Client: A tyrosine on my target, the chaperonin-like RbcX protein of flowering plants, meets several side chains of my minibinder.

The target: MLLECLIFFFENPLACFDLQEIMNYFTYKATNTVLYQLYEMNPPAYTWLYNYLVDNDTKEGIHFLRALTKERQDLAERVMVTRLHLYGRWIKKCDHTKMYEMISNENLELMRERLIETVVWPSDDMNTTGKQD

The starting binder: PTVEELLAAARRMPRPTYKEAGRLAIAAGRDARSWSSEELEQALEAFRILFSRAIEAERDPDVDPDDAQRAEIVAFVSIGMLERLLAQQ

Predicted structure:
Amino acid sequence: MLLECLIFFFENPLACFDLQEIMNYFTYKATNTVLYQLYEMNPPAYTWLYNYLVDNDTKEGIHFLRALTKERQDLAERVMVTRLHLYGRWIKKCDHTKMYEMISNENLELMRERLIETVVWPSDDMNTTGKQD
Amino acid sequence: PTVEELLAAARRMPRPTYKEAGRLAIAAGRDARSWSSEELEQALEAFRILFSRAIEAERDPDVDPDDAQRAEIVAFVSIGMLERLLAQQ
């Protein structure tokens, strides 16, 4: 869920992908991650969760998790922890270089506007103290 | 593009990239409010194909897994949007 990533899809006023859909994605991915783990480590819980998912859709968002909590709190808690973990890994993978460049370029523009107004020029970038005359 | 062109494009992308999935999602988002129920179903089929293939692309050693996950997210959220529009029919 990075606004920068979503901006690439919206060159017009469709920039409002529902944040709930992004949350639903990580709930879906987390639920499948837990299911896969159970297949190896706890086959009865795997069978239970697999059958539960036939009638209970992760796209229901908080309603899905609320219902799962009532039936199997242990599995619901694993899904909740897992979806935060997957989101945390996703945000670390996102390329923040573009945002850094946008901020840097805006700063440079403001500095240029300031310098033009004062007619005083630093002789190089901003890490010198004006030693150049 | 028409919905038929979207579906055909999706069927020809065995390993959809973020950029490719994004172009289709933008095109769908532009036109989706004007689509009939039948057209919405065809668009849904297109994005379900892309979603499934993006998941497979995450496992492909020749594909950047972060790019494939970005394509997966694009397809997932596009399906959600189209499903809501279809429910409003």
């Amino acid at each position: 869920m990075l606004l920068e990533c979503l901006i690439f899809f919206f060159e017009n006023p469709l920039a409002c992908f529902d944040l709930q859909e992004i949350m639903n994605y990580f709930t879906y991915k987390a639920t499948n991650t837990v299911l896969y783990q159970l297949y190896e480590m706890n086959p009865p819980a795997y069978t239970w969760l697999y059958n539960y998912l036939v009638d209970n859709d992760t796209k229901e968002g908080i309603h899905f998790l609320r219902a799962l909590t009532k039936e199997r709190q242990d599995l619901a808690e694993r899904v909740m922890v897992t979806r935060l973990h997957l989101y945390g890994r996703w945000i670390k993978k996102c390329d923040h270089t573009k945002m850094y460049e946008m901020i840097s370029n805006e700063n440079l523009e403001l500095m240029r506007e300031r310098l033009i107004e004062t007619v005083v020029w630093p002789s190089d970038d901003m890490n010198t103290t004006g030693k150049q005359d | 593009p028409t919905v038929e062109e979207l579906l055909a494009a999706a069927r020809r992308m065995p390993r959809p990239t973020y950029k490719e999935a994004g172009r289709l999602a933008i095109a769908a988002g532009r036109d989706a409010r004007s689509w009939s129920s039948e057209e919405l179903e065809q668009a849904l089929e297109a994005f379900r194909i892309l979603f499934s293939r993006a998941i497979e692309a995450e496992r492909d050693p020749d594909v950047d897994p972060d790019d494939a996950q970005r394509a997966e997210i694009v397809a997932f959220v596009s399906i959600g949007m189209l499903e809501r529009l279809l429910a409003q029919q």

Consultant: That is the target's Tyr25, facing binder helix 4. All structures and binding effects here come from computation, not measurement.

Client: What do the binder replacements E72A, I73S and V74I do?

Consultant: The modelled interface deteriorates, and no reliable pose emerges. Originally, Glu72 pairs with target Lys29, Ile73 rests against target Tyr25 and Trp90, and Val74 has no regular partner. Losing charge and hydrophobic bulk may hurt, but the effects are inseparable.

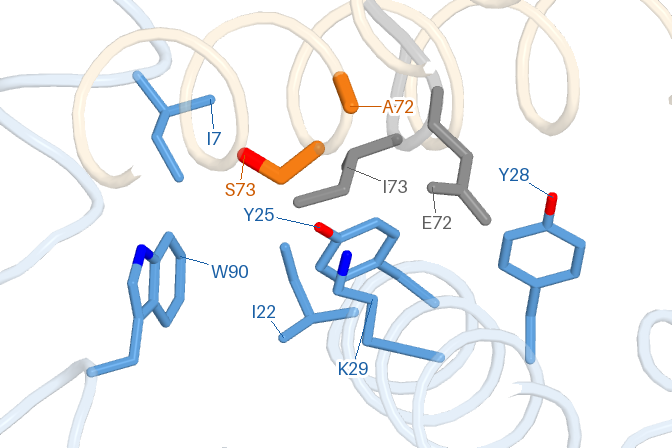
I73S and E72A near target Tyr25, Lys29 and Trp90, with old side chains gray, new ones orange and target residues blue. The close-ups each come from a single predicted structure, whose polar contacts are dashed; the text goes by what most predictions agree on, which may be fewer bonds.

Client: And Q69E alone?

Consultant: Computed binding is essentially unchanged. A hydrogen bond to target Tyr25 gives way to a salt bridge with target Lys93, apparently an even trade. The starting design remains the running best.

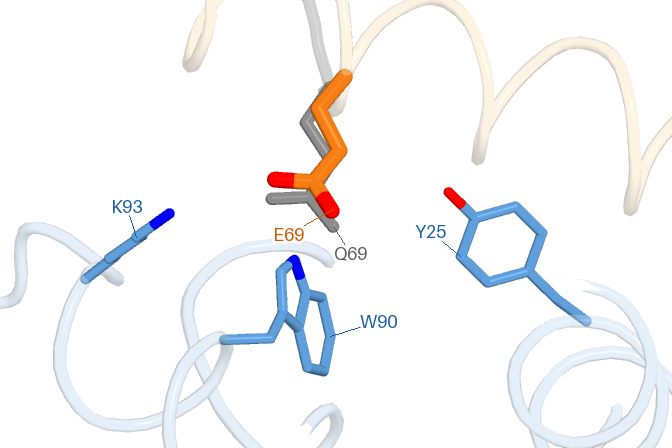
Q69E with target Tyr25, Trp90 and Lys93.

Client: What about I73V?

Consultant: This mutant is predicted to bind about as well. The shorter valine keeps target Tyr25 but loses Trp90, and it is not carried forward.

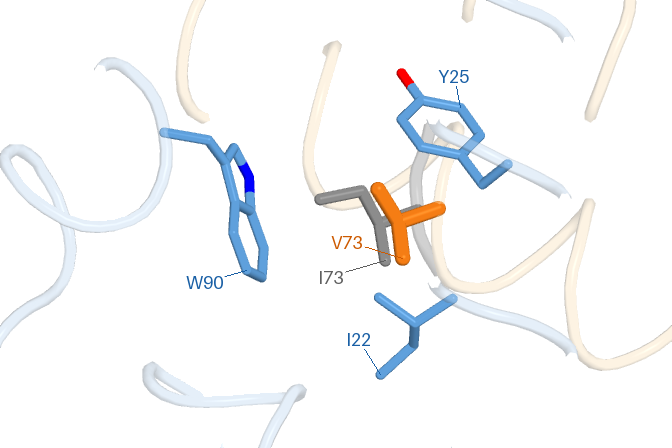
I73V with target Ile22, Tyr25 and Trp90.

Client: How do V77I, S78D and R84F fare?

Consultant: Computed binding goes down, with no dependable pose. Val77 normally fits against target Phe17, Glu21 and Ile22, Ser78 grazes Phe17, and Arg84 pairs with target Asp18 and Glu21. Swapping positive charge for negative near these acids may contribute.

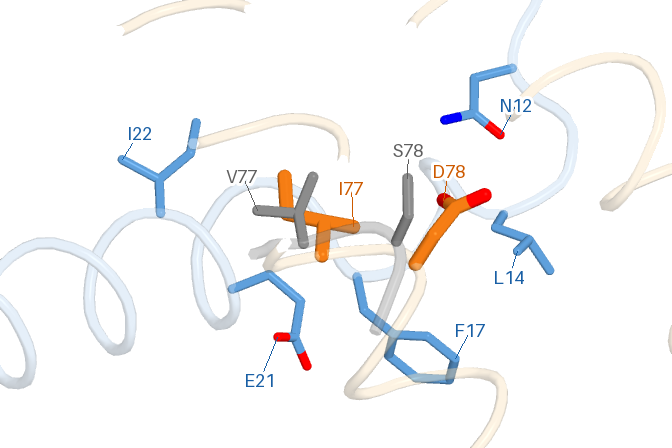
V77I and S78D with target Phe17, Glu21 and Ile22.

Client: Suppose we combine Y18D, R70H, I73V and R84Q?

Consultant: The modelled interface is about as good, so the running best stays. In a shifted pose, binder His70 and Val73 touch target Trp90, while binder position 18 still lacks a partner. Gln84 gives up the arginine's salt bridges, so those seem dispensable in this combination.

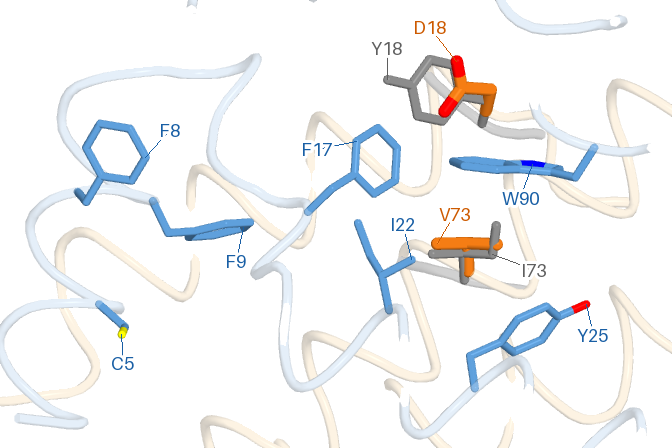
I73V and Y18D with target Phe9, Tyr25 and Trp90.

Client: What happens with Y18S and F76R?

Consultant: The mutant is predicted to bind worse, and its placement is uncertain. Binder Tyr18 has no steady contact to lose, whereas Phe76 nestles among target Asn24, Tyr25, Tyr28 and Lys59. Replacing that ring with a positive charge beside a lysine is the likelier cause.

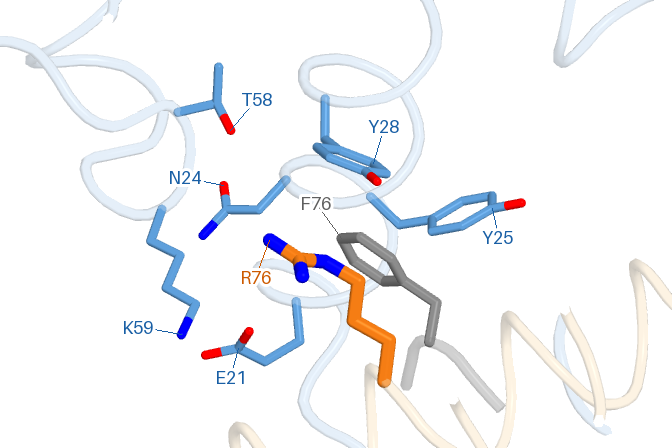
F76R with target Asn24, Tyr25, Tyr28 and Lys59.

Client: And Q69L, E72A, V77M and R84A?

Consultant: Together they are computed to be unfavorable, leaving no credible pose. They remove side chains that bond to target Tyr25, Lys29, Asp18 and Glu21, and lengthen the one against Phe17. No single replacement can be blamed.

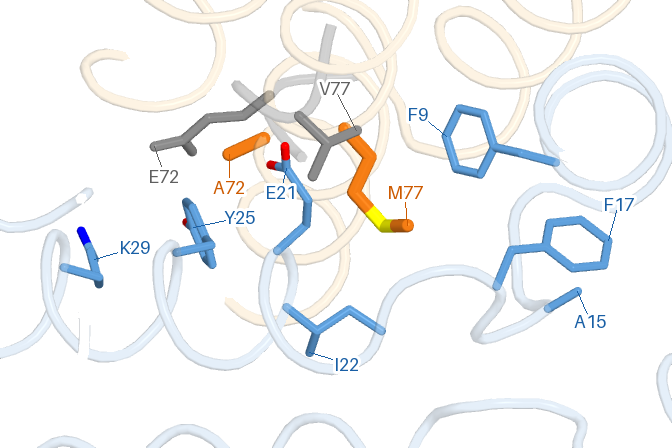
V77M and E72A with target Phe17, Ile22, Tyr25 and Lys29.

Client: What does I73F do?

Consultant: The modelled interface improves, making this the running best. Phenylalanine keeps the isoleucine's partners, target Tyr25 and Trp90, and adds Phe9 and Ile22 as the pose shifts. The broader ring probably fills this hydrophobic patch more completely than isoleucine or valine.

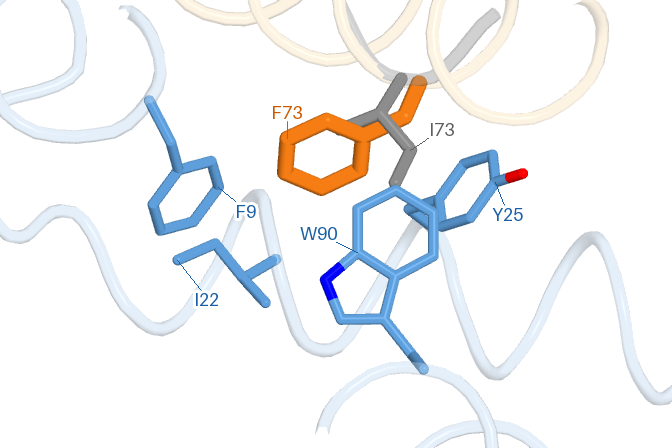
I73F with target Phe9, Ile22, Tyr25 and Trp90.

Client: On that background, how about Y18G, E58Q, Q69E and V74Y?

Consultant: Computed binding goes up, and all four enter the running best. The pose moves again: Glu69 forms a salt bridge with target Lys29, while Gln58 gives one up. Binder positions 18 and 74 lose contact with target Phe8, and Tyr74 only brushes Phe9. These contacts don't readily explain the gain.

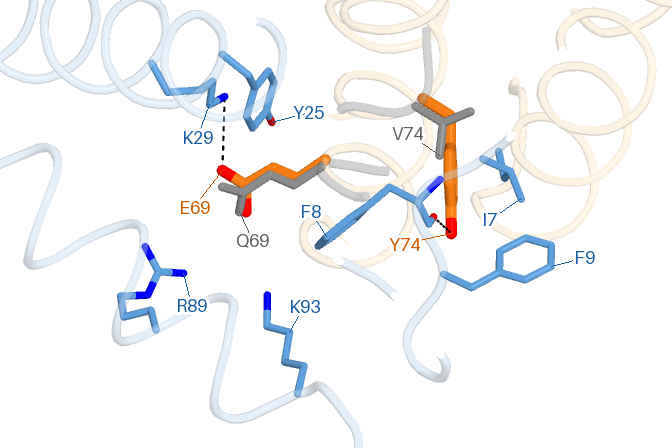
Q69E and V74Y with target Phe8, Phe9, Tyr25 and Lys29.

Client: What comes of E72F, F73Y, F76L and S78D?

Consultant: The modelled interface deteriorates sharply, with no trustworthy pose. In the running best, Glu72 hydrogen-bonds to target Tyr25 and Tyr28 and pairs with Lys29, which phenylalanine cannot do. The mutant also adds a hydroxyl to the ring at 73, removes the ring at 76 and puts an acid near target Phe17; any could contribute.

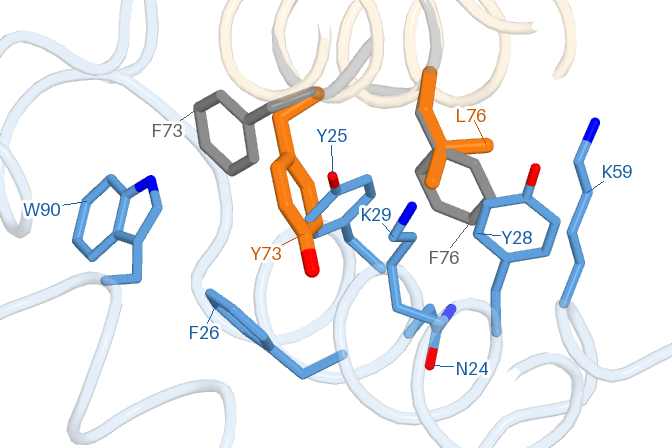
F73Y and F76L, overlaid on the earlier pose, with target Tyr25, Tyr28 and Trp90.

Client: And A25E, E72M, F73M and R84I?

Consultant: This mutant is predicted to bind far worse and has no settled pose. Binder Ala25, close to target Phe17, becomes charged, while the salt bridges of Glu72 and Arg84 become impossible. Flexible methionine may also fill the patch at target Tyr25 and Trp90 less well than a ring.

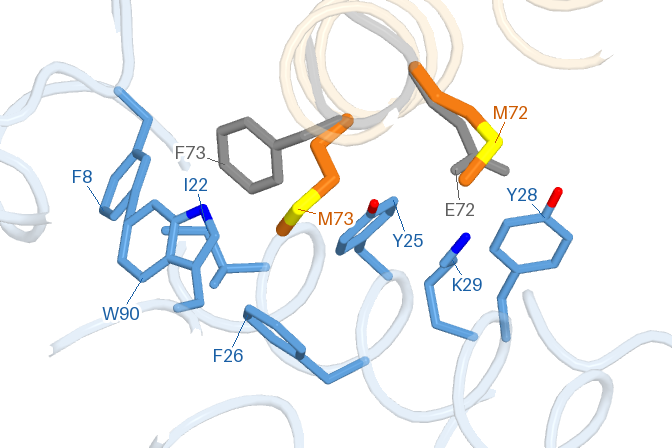
F73M and E72M, overlaid on the earlier pose, with target Tyr25, Lys29 and Trp90.

Client: What about I26F and G29Y in binder helix 2, with A43G in helix 3?

Consultant: The set is computed to be favorable and becomes the running best. Ile26 touches only target Phe9, whereas Phe26, in a shifted pose, also reaches Cys5 and Leu6. Tyr29 meets target Phe9 and Cys16 where glycine has no steady contact, and position 43 stays uninvolved. The rings plausibly extend the hydrophobic interface, though neither is tested alone here.

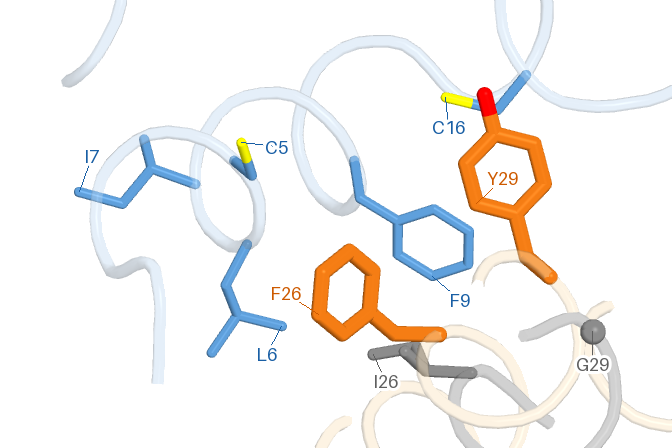
I26F and G29Y with target Cys5, Leu6, Phe9 and Cys16.

Client: How do A25V and F26I fare?

Consultant: Computed binding goes down. Binder residue 25 moves from target Phe9 to Phe8 and Phe17, Ile26 holds none of the ring's contacts, and binder Tyr29 loses Phe9. That fits a need for the ring at 26, although the bulkier valine could also drive the shift.

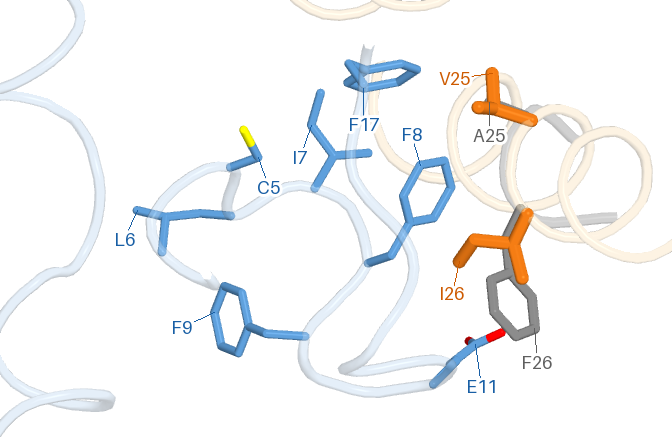
F26I and A25V with target Cys5, Leu6, Phe8, Phe9 and Phe17.

Client: Then F51S, E69F and F76L?

Consultant: Computed binding drops steeply, and no convincing pose remains. Binder Phe51 and Phe76 normally both lean on target Tyr28, and Glu69 pairs with Lys29. Removing both rings and the charge probably undermines that side of the interface.

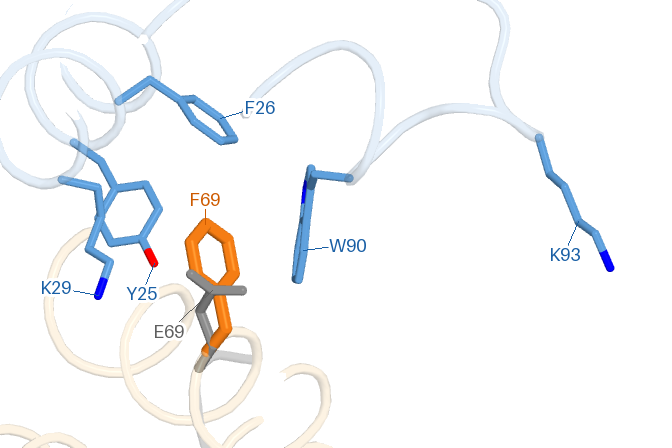
E69F with target Tyr25, Lys29, Trp90 and Lys93.

Client: What do K19E and R70Q do?

Consultant: The modelled interface improves, and both join the running best. Binder position 19 skims target Phe10 before and after, while Gln70 loses the arginine's contact with target Trp90. Elsewhere, binder Arg23 gains target Leu6, and Phe26 gains Leu2. The replaced residues' own contacts don't explain the result.

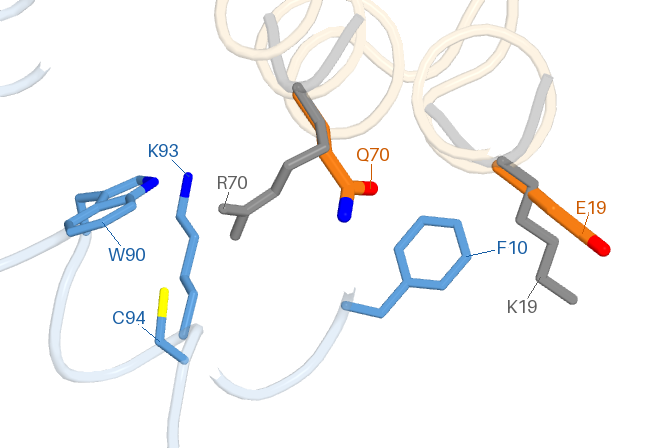
R70Q and K19E with target Phe10, Trp90 and Lys93.

Client: And Y74V?

Consultant: The mutant is predicted to bind much worse. In the running best, Tyr74 lies against target Phe9, Phe10 and Phe17; valine merely grazes Asn12, and binder Arg23 and Phe26 lose contacts too. This isolated replacement suggests the tyrosine now braces the aromatic cluster, though earlier poses accommodate valine.

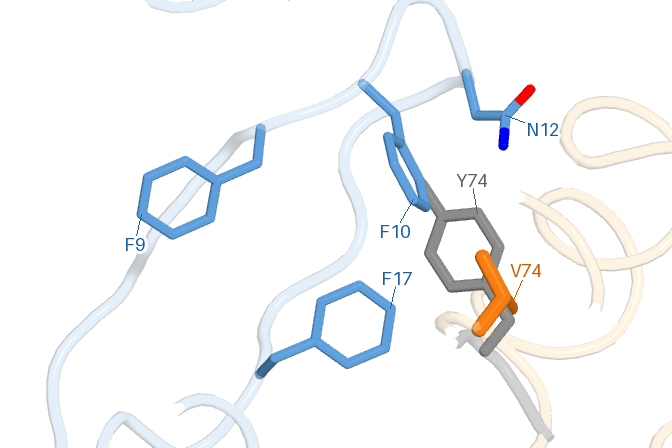
Y74V with target Phe9, Phe10, Asn12 and Phe17.

Client: Which design is best overall?

Consultant: The one that adds K19E and R70Q, predicted to bind far better than the start, with a confidently modelled interface.

Its sequence: PTVEELLAAARRMPRPTGEEAGRLAFAAYRDARSWSSEELEQGLEAFRILFSRAIEAQRDPDVDPDDAEQAEFYAFVSIGMLERLLAQQ

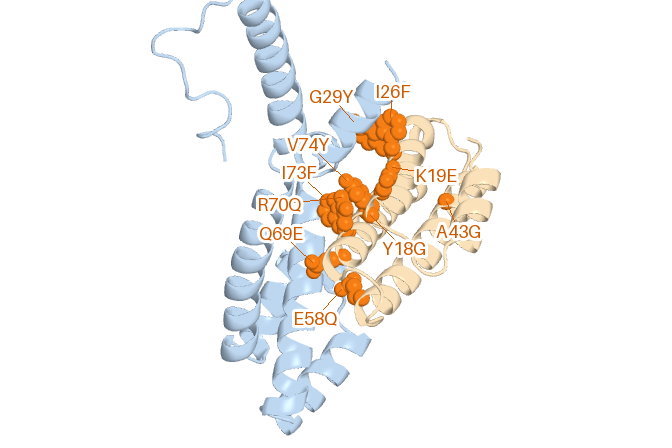
The final complex, with the target pale blue, the binder pale orange and changed side chains as orange spheres.

Client: So what does this target want?

Consultant: The predictions favor aromatic side chains over its hydrophobic surface. Single replacements give the clearest support, for binder Phe73 against target Ile22, Tyr25 and Trp90, and binder Tyr74 against target Phe9, Phe10 and Phe17. Grouped replacements point to binder Phe26 and Tyr29 around target Phe9, and binder Phe51 and Phe76 against target Tyr28.

They also favor acidic binder residues at 69 and 72, facing target Lys29. In the final model, binder Asp66, Glu83 and Arg84 complement target Lys93, Lys59 and Asp18. Avoid shrinking the rings, putting a charge at 76, or stripping the acid from 72, though the last two are seen only alongside other replacements.